# A helical minibinder against a Streptomyces MazF family protein

The surface covered by the binder was a patch of β-strands with helices and loops at its edges, where hydrophobic side chains lay among small polar ones and several charged groups. It belonged to the target, a MazF family transcriptional regulator from Streptomyces, and the 78-residue minibinder met it with two helices. Nothing here was measured; every structure and every effect on binding was a computed prediction.

Target sequence: MKRGHVYELRFAGGPAHVLVISSDALNDQHKSATCVLIYPQQVREATLVDIPVGTPSAGTIVLGEFRTLSATRFTEDLGPVEERVMEAVEIGLRAVLDL

Starting binder sequence: SNLSSSERLAAMERDIENLAKVVLAIDASQRKGFKELLAQSPDPKKRKEIEAEHAEQTRLLAAFAKSQLQIILKKYAN

In silico complex, binder last:
Amino acid sequence: MKRGHVYELRFAGGPAHVLVISSDALNDQHKSATCVLIYPQQVREATLVDIPVGTPSAGTIVLGEFRTLSATRFTEDLGPVEERVMEAVEIGLRAVLDL
Amino acid sequence: SNLSSSERLAAMERDIENLAKVVLAIDASQRKGFKELLAQSPDPKKRKEIEAEHAEQTRLLAAFAKSQLQIILKKYAN
Repeated sequence: MKRGHVYELRFAGGPAHVLVISSDALNDQHKSATCVLIYPQQVREATLVDIPVGTPSAGTIVLGEFRTLSATRFTEDLGPVEERVMEAVEIGLRAVLDL
Repeated sequence: SNLSSSERLAAMERDIENLAKVVLAIDASQRKGFKELLAQSPDPKKRKEIEAEHAEQTRLLAAFAKSQLQIILKKYAN
């Protein structure tokens, strides 16, 4: 799994798409990734923790909703988010985690 | 760079504290998500599958936390 890429998930019971935030090196080492959820509903206004995304998956990245998932859950690499989206995610993660 | 021993200790403690914040946030989010999923799933077979998935995600989080702690300790060794 690649940091900054959106993936489709195998297991049902939540949003189908996630953004990987863990480093590529740790993802390879552990055969897993830590992600934040993407909901298909767009927000009217971006907040520090609700980040709108258009590509590769239209919706809202919710920075308080984390999952650590096995590599076997990731069925399709949908591609990277735009650099400015990932910059907003990185700022928001520092705020959410008090870093 | 040449940090003093007290500066190295403080930097290490900050990195461990930040790791704890990350791990606790992920754990809390996963617990909440699985609690909600179980509330929607009355079938015992599906509930067992959901609980097994939560246990697997917890195991993966613990492995991540251990790996990150080892990286931090190595960063400030010597």

In the starting design, binder helix 1 lay against target T34, E65 to T68, D98 and L99. Helix 2 covered target L26, H30, S32, T68 to S70 and R73. Each design below made one substitution in the current lead, meaning the best design up to that point, and was compared with it.

## Helix 2 over the strands and the neighboring helix

L60P placed a proline in binder helix 2, where leucine had rested on target S32, T68, L69 and S70. The variant was predicted to be a worse binder than the current lead. It could not be placed reliably on the target, and leucine stayed. Proline lacks the backbone NH that a helix uses for hydrogen bonding, so it may have distorted helix 2 as well as removing the leucine's packing.

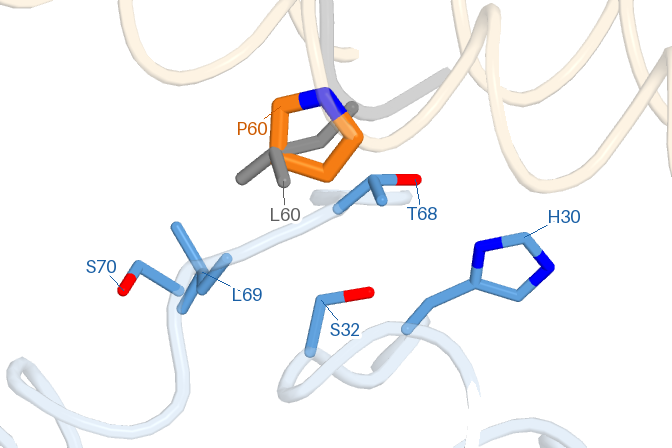
L60P laid onto the earlier pose near target S32, T68, L69 and S70, with the old side chain gray, the new one orange and target residues blue. In every panel, a dashed line is a polar contact in that particular model; only those that persist from model to model count as bonds in the text.

F64M changed the binder residue one turn further along, a phenylalanine that had leaned on target L26. The thing to know about F64M is that it greatly strengthened the predicted interaction, and this design became the current lead. Methionine kept the contact with target L26 and also reached H30, while binder Q30 gained a hydrogen bond to target T68. A flexible, unbranched side chain probably fitted this edge better than a rigid ring did.

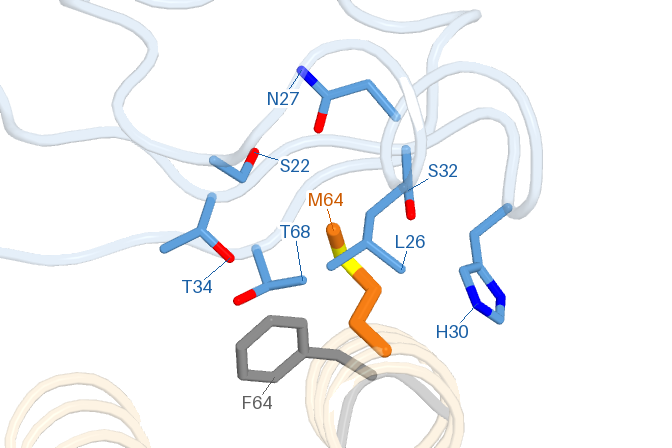
F64M beside target L26, N27, H30 and S32.

L60H put histidine in place of the binder leucine, which now touched target S32, L69 and S70. Modelled binding after L60H was much weaker, and the substitution was dropped. No dependable pose emerged, so there were no contacts to explain the loss in this background.

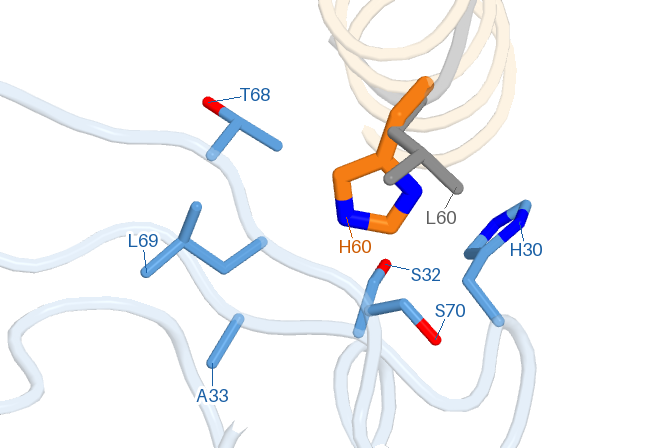
L60H superimposed on the earlier pose, with target S32, T68, L69 and S70.

## The strand from target F66 to L69

I26E introduced an acid into binder helix 1, where isoleucine had sat against target T34 and F66. Assessed against the target, the variant showed a large loss in predicted affinity. Its position on the target was uncertain. A likely reason was the cost of drawing a carboxylate out of water and pressing it against an aromatic ring.

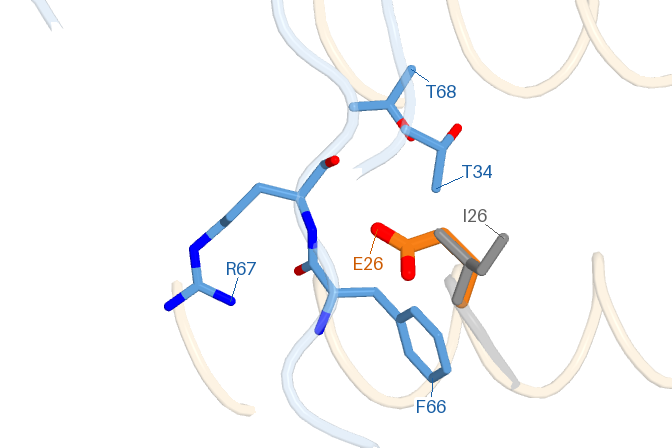
I26E laid onto the earlier pose beside target T34, F66, R67 and T68.

A25W enlarged the adjacent binder alanine, which had only grazed target F66 and L97. This substitution left computed affinity about as it was, and alanine was retained. Tryptophan spread across target L63, F66, L93, V96 and L97. Elsewhere, binder V22 met target L97, binder M64 met target A33, and binder Q57 hydrogen-bonded to the backbone of target T68. However, binder K21 lost both its salt bridge and its backbone hydrogen bond with target D98. The added contacts and the lost polar interactions may have cancelled out, a reminder that a larger interface need not be a better one.

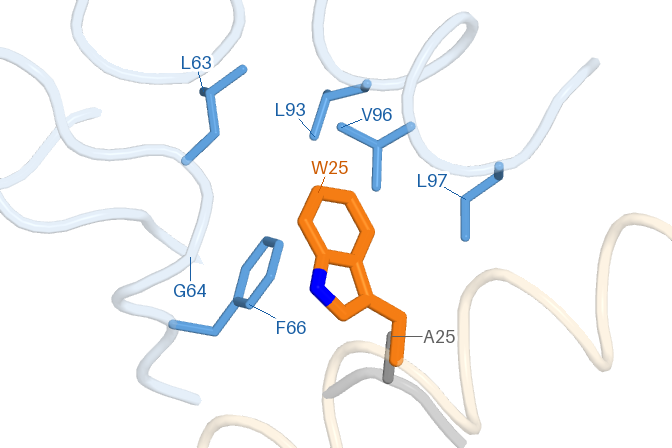
A25W among target L63, F66, L93, V96 and L97.

Q57R replaced a glutamine of binder helix 2 that had lain against target L69. Relative to the current lead, Q57R was predicted to disfavor complex formation strongly. The model gave no trustworthy arrangement of the two chains. With target R67 and R73 in the vicinity, repulsion of the added positive charge was a plausible cause.

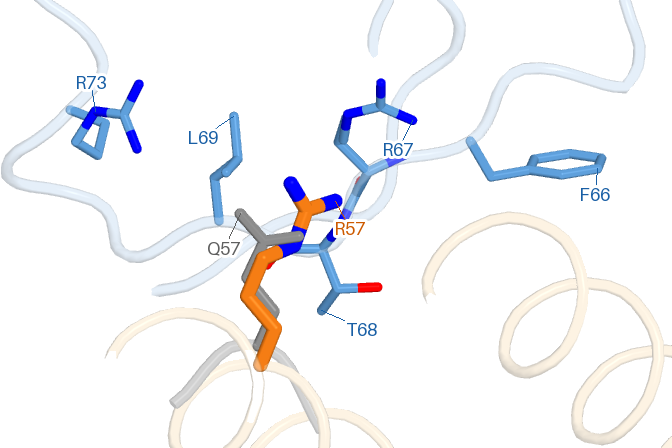
Q57R overlaid on the earlier pose near target R67, L69 and R73.

I26T exchanged the binder isoleucine on target T34 and F66 for threonine, which is also branched at its β-carbon. This variant was expected to be a far worse binder than the current lead. It had no reliable bound pose. Branching alone was apparently insufficient when the side chain was both shorter and more polar.

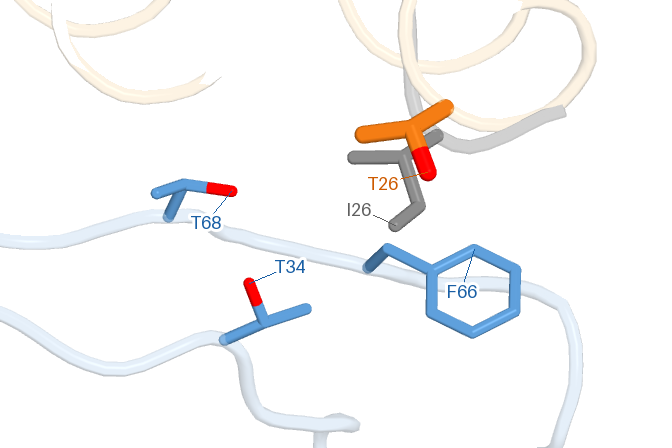
I26T placed on the earlier pose with target T34, F66 and T68.

I26V trimmed one carbon from the same isoleucine, the binder's contact with target T34 and F66. The point about I26V is that it left the modelled interaction essentially alone, so the current lead kept isoleucine. Valine still touched target F66 but no longer T34, and binder M64 picked up target A33. Valine and threonine are nearly the same shape, which suggested that threonine had suffered mainly from its hydroxyl group.

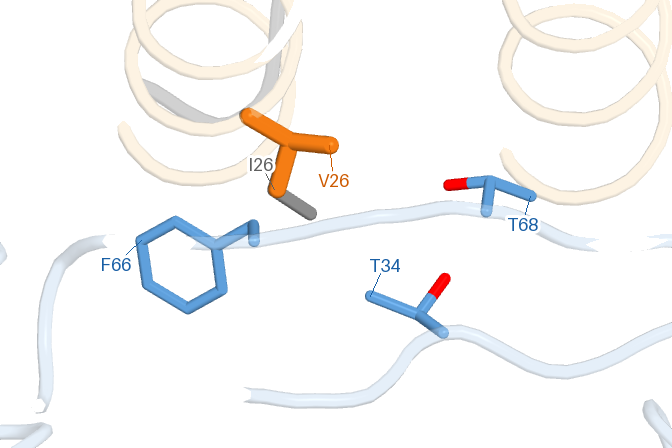
I26V next to target T34, F66 and T68.

S29R altered a serine of binder helix 1 that had nestled against target F66 and hydrogen-bonded to the backbone of G64 and F66. Predicted binding after S29R was far weaker. The complex could not be modelled with confidence. Serine's short reach implied a close approach to the target backbone, probably leaving little room for arginine, whose charge would also have been near target R67.

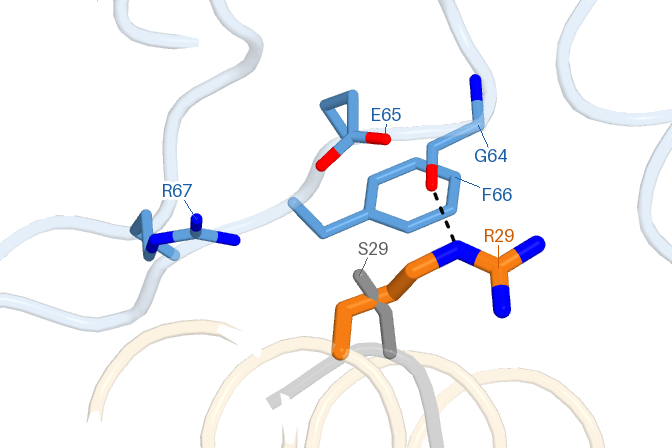
S29R beside target G64, E65, F66 and R67.

I26F set an aromatic ring where the binder isoleucine had met target T34 and F66. Against the target, this variant registered a large loss in computed affinity. No convincing pose was found. Phenylalanine is hydrophobic too, so the likely difficulty was fitting its broad, rigid ring into a space that suited isoleucine and valine.

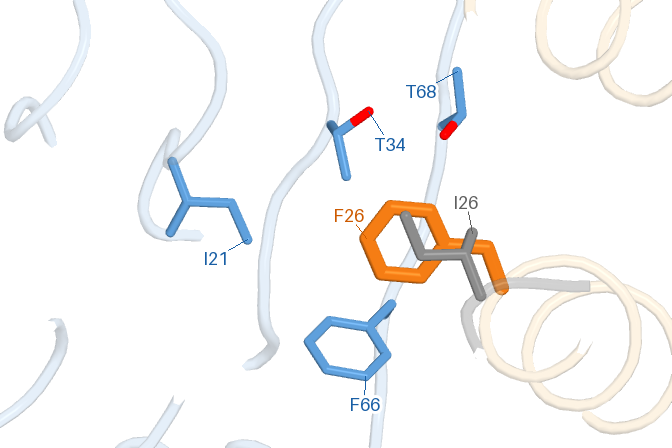
I26F with target I21, T34, F66 and T68.

## The rim of the interface

F34D swapped a phenylalanine of binder helix 1 for aspartate, at a position that had made no consistent contact with the target. The substitution improved predicted affinity, and the current lead now carried F64M and F34D. Aspartate made no consistent contact in this design either, so direct interactions did not explain the gain. Removing an exposed hydrophobic group may have helped, as may adding negative charge near a surface bearing arginines.

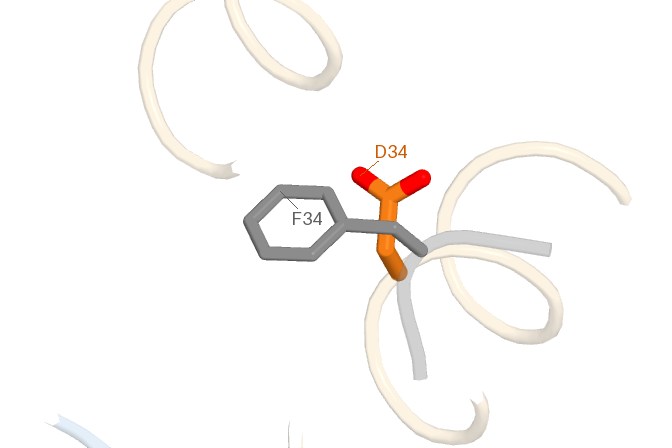
F34D on the binder, with no target residue close enough to be drawn.

E56W replaced a glutamate of binder helix 2 that had just brushed target S70 and R73. Compared with the current lead, E56W seemed in the model to disfavor complex formation strongly. Tryptophan only skimmed target S70, while binder E53 lost its packing with target F11 and binder L60 lost its contact with target T68. The substitution probably gave up a useful charge near target R73 and unsettled its neighbors without burying the new ring.

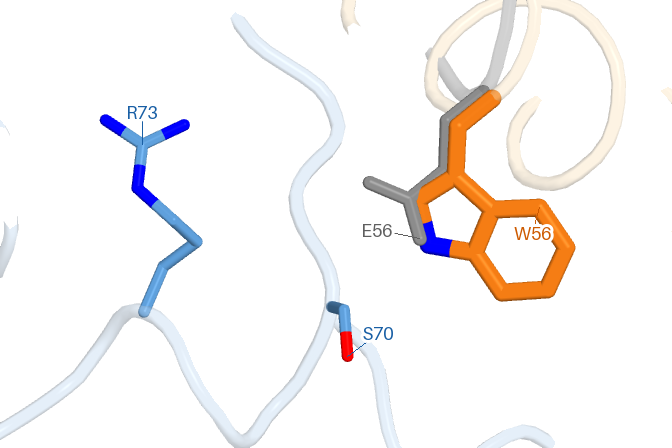
E56W near target S70 and R73.

## Both helices across the central strands

I26K brought a lysine to the binder site where isoleucine had covered target T34 and F66. The variant was predicted to bind the target far less well than the current lead. Its docking was unresolved. Since glutamate had also fared badly here, the site appeared to reject charge of either sign.

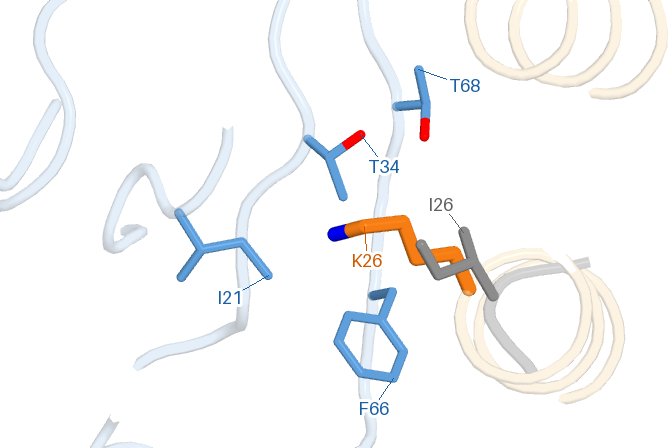
I26K laid onto the earlier pose near target I21, T34, F66 and T68.

Q57R was made in the current lead containing F34D, where the binder glutamine still rested on target L69. What mattered about Q57R was that it weakened the predicted interaction. This time a pose was available, in which arginine kept the contact with target L69 but lay close to the like charge of target R73. Binder S29 gained a hydrogen bond to target R67, whereas binder Q30 lost one to target T68, and binder L37 and E53 came away from target G13 and F11, respectively. Charge repulsion was therefore a reasonable reading of both Q57R designs.

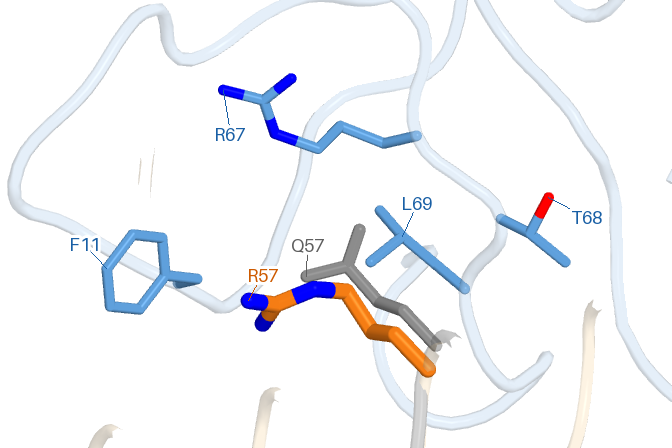
Q57R with target F11, R67, T68 and L69.

I26L substituted an isomer for the binder isoleucine that touched target T34 and F66. Computed binding after I26L was weaker, and isoleucine stayed. Leucine touched the same target residues, so the contacts alone did not account for the difference. Its branch lies one carbon further from the backbone, and the site may have preferred the β-branched shape shared by isoleucine and valine.

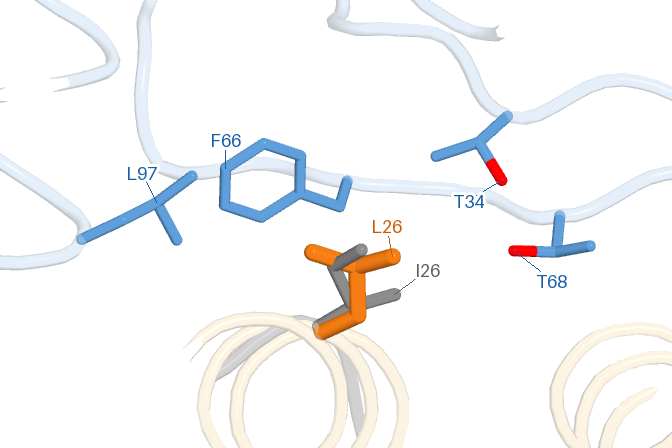
I26L beside target T34, F66, T68 and L97.

L60H was made in the current lead carrying F64M and F34D, whose leucine lay on target S32, T68, L69 and S70. Evaluated against the target, the variant showed a gain in predicted affinity and became the current lead. Histidine sat against target S32, L69 and S70. Binder L37 gained packing with target A12, binder E53 reached target L69, and binder E56 formed a hydrogen bond to the backbone of target S70.

A polar ring could suit a site flanked by serines, but that could not be the whole reason, because the same substitution had earlier caused a large predicted loss. The two backgrounds differed only by F34D. The aspartate may have steadied a pose that accommodated histidine, although the contacts did not establish how.

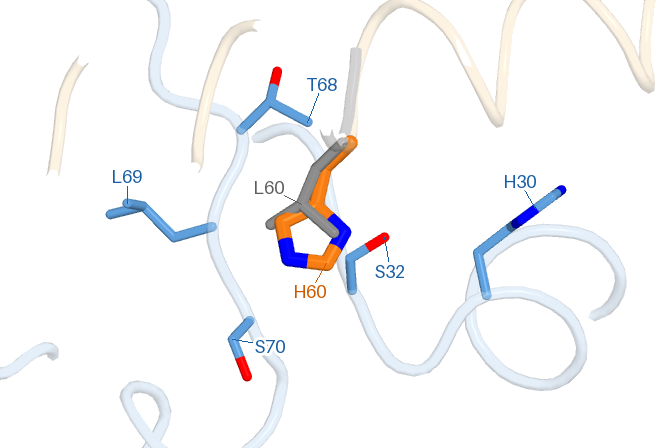
L60H among target H30, S32, T68, L69 and S70.

## The whole interface

The best design overall combined F64M, F34D and L60H. It was predicted to bind far better than the starting design, and its interface was modelled with confidence.

Final binder sequence: SNLSSSERLAAMERDIENLAKVVLAIDASQRKGDKELLAQSPDPKKRKEIEAEHAEQTRHLAAMAKSQLQIILKKYAN

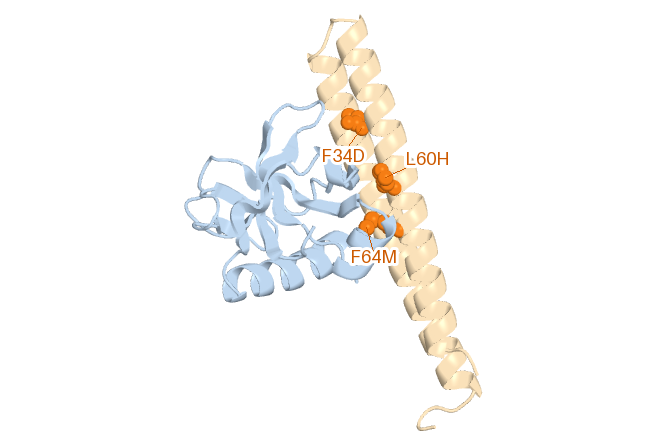
The whole final complex, with the target pale blue, the binder pale orange and the side chains changed by F34D, L60H and F64M shown as orange spheres.

On binder helix 1, the predictions favored a compact, nonpolar, β-branched residue at position 26 against target F66. Isoleucine and valine served about equally, leucine less well, and the charged, polar and aromatic replacements much less well. Serine at binder position 29 was preferred to arginine beside the target backbone. Binder Q30 hydrogen-bonded to target T68 and binder K21 paired with target D98, though neither was varied, and tryptophan at binder position 25 brought no net benefit.

On binder helix 2, they favored flexible methionine at position 64 against target L26 and H30, and neutral glutamine at position 57 against target L69. At binder position 60, histidine was preferred to leucine only when D34 was present.

Around the rim, the predictions favored acids facing the target's arginines. In the final model, binder D34 had acquired a salt bridge with target R67, and binder E53 and E56 both paired with target R73. The binder choices to avoid, by these predictions, were arginine at position 29 or 57, tryptophan in place of E56, proline at position 60, and polarity or extra bulk at position 26.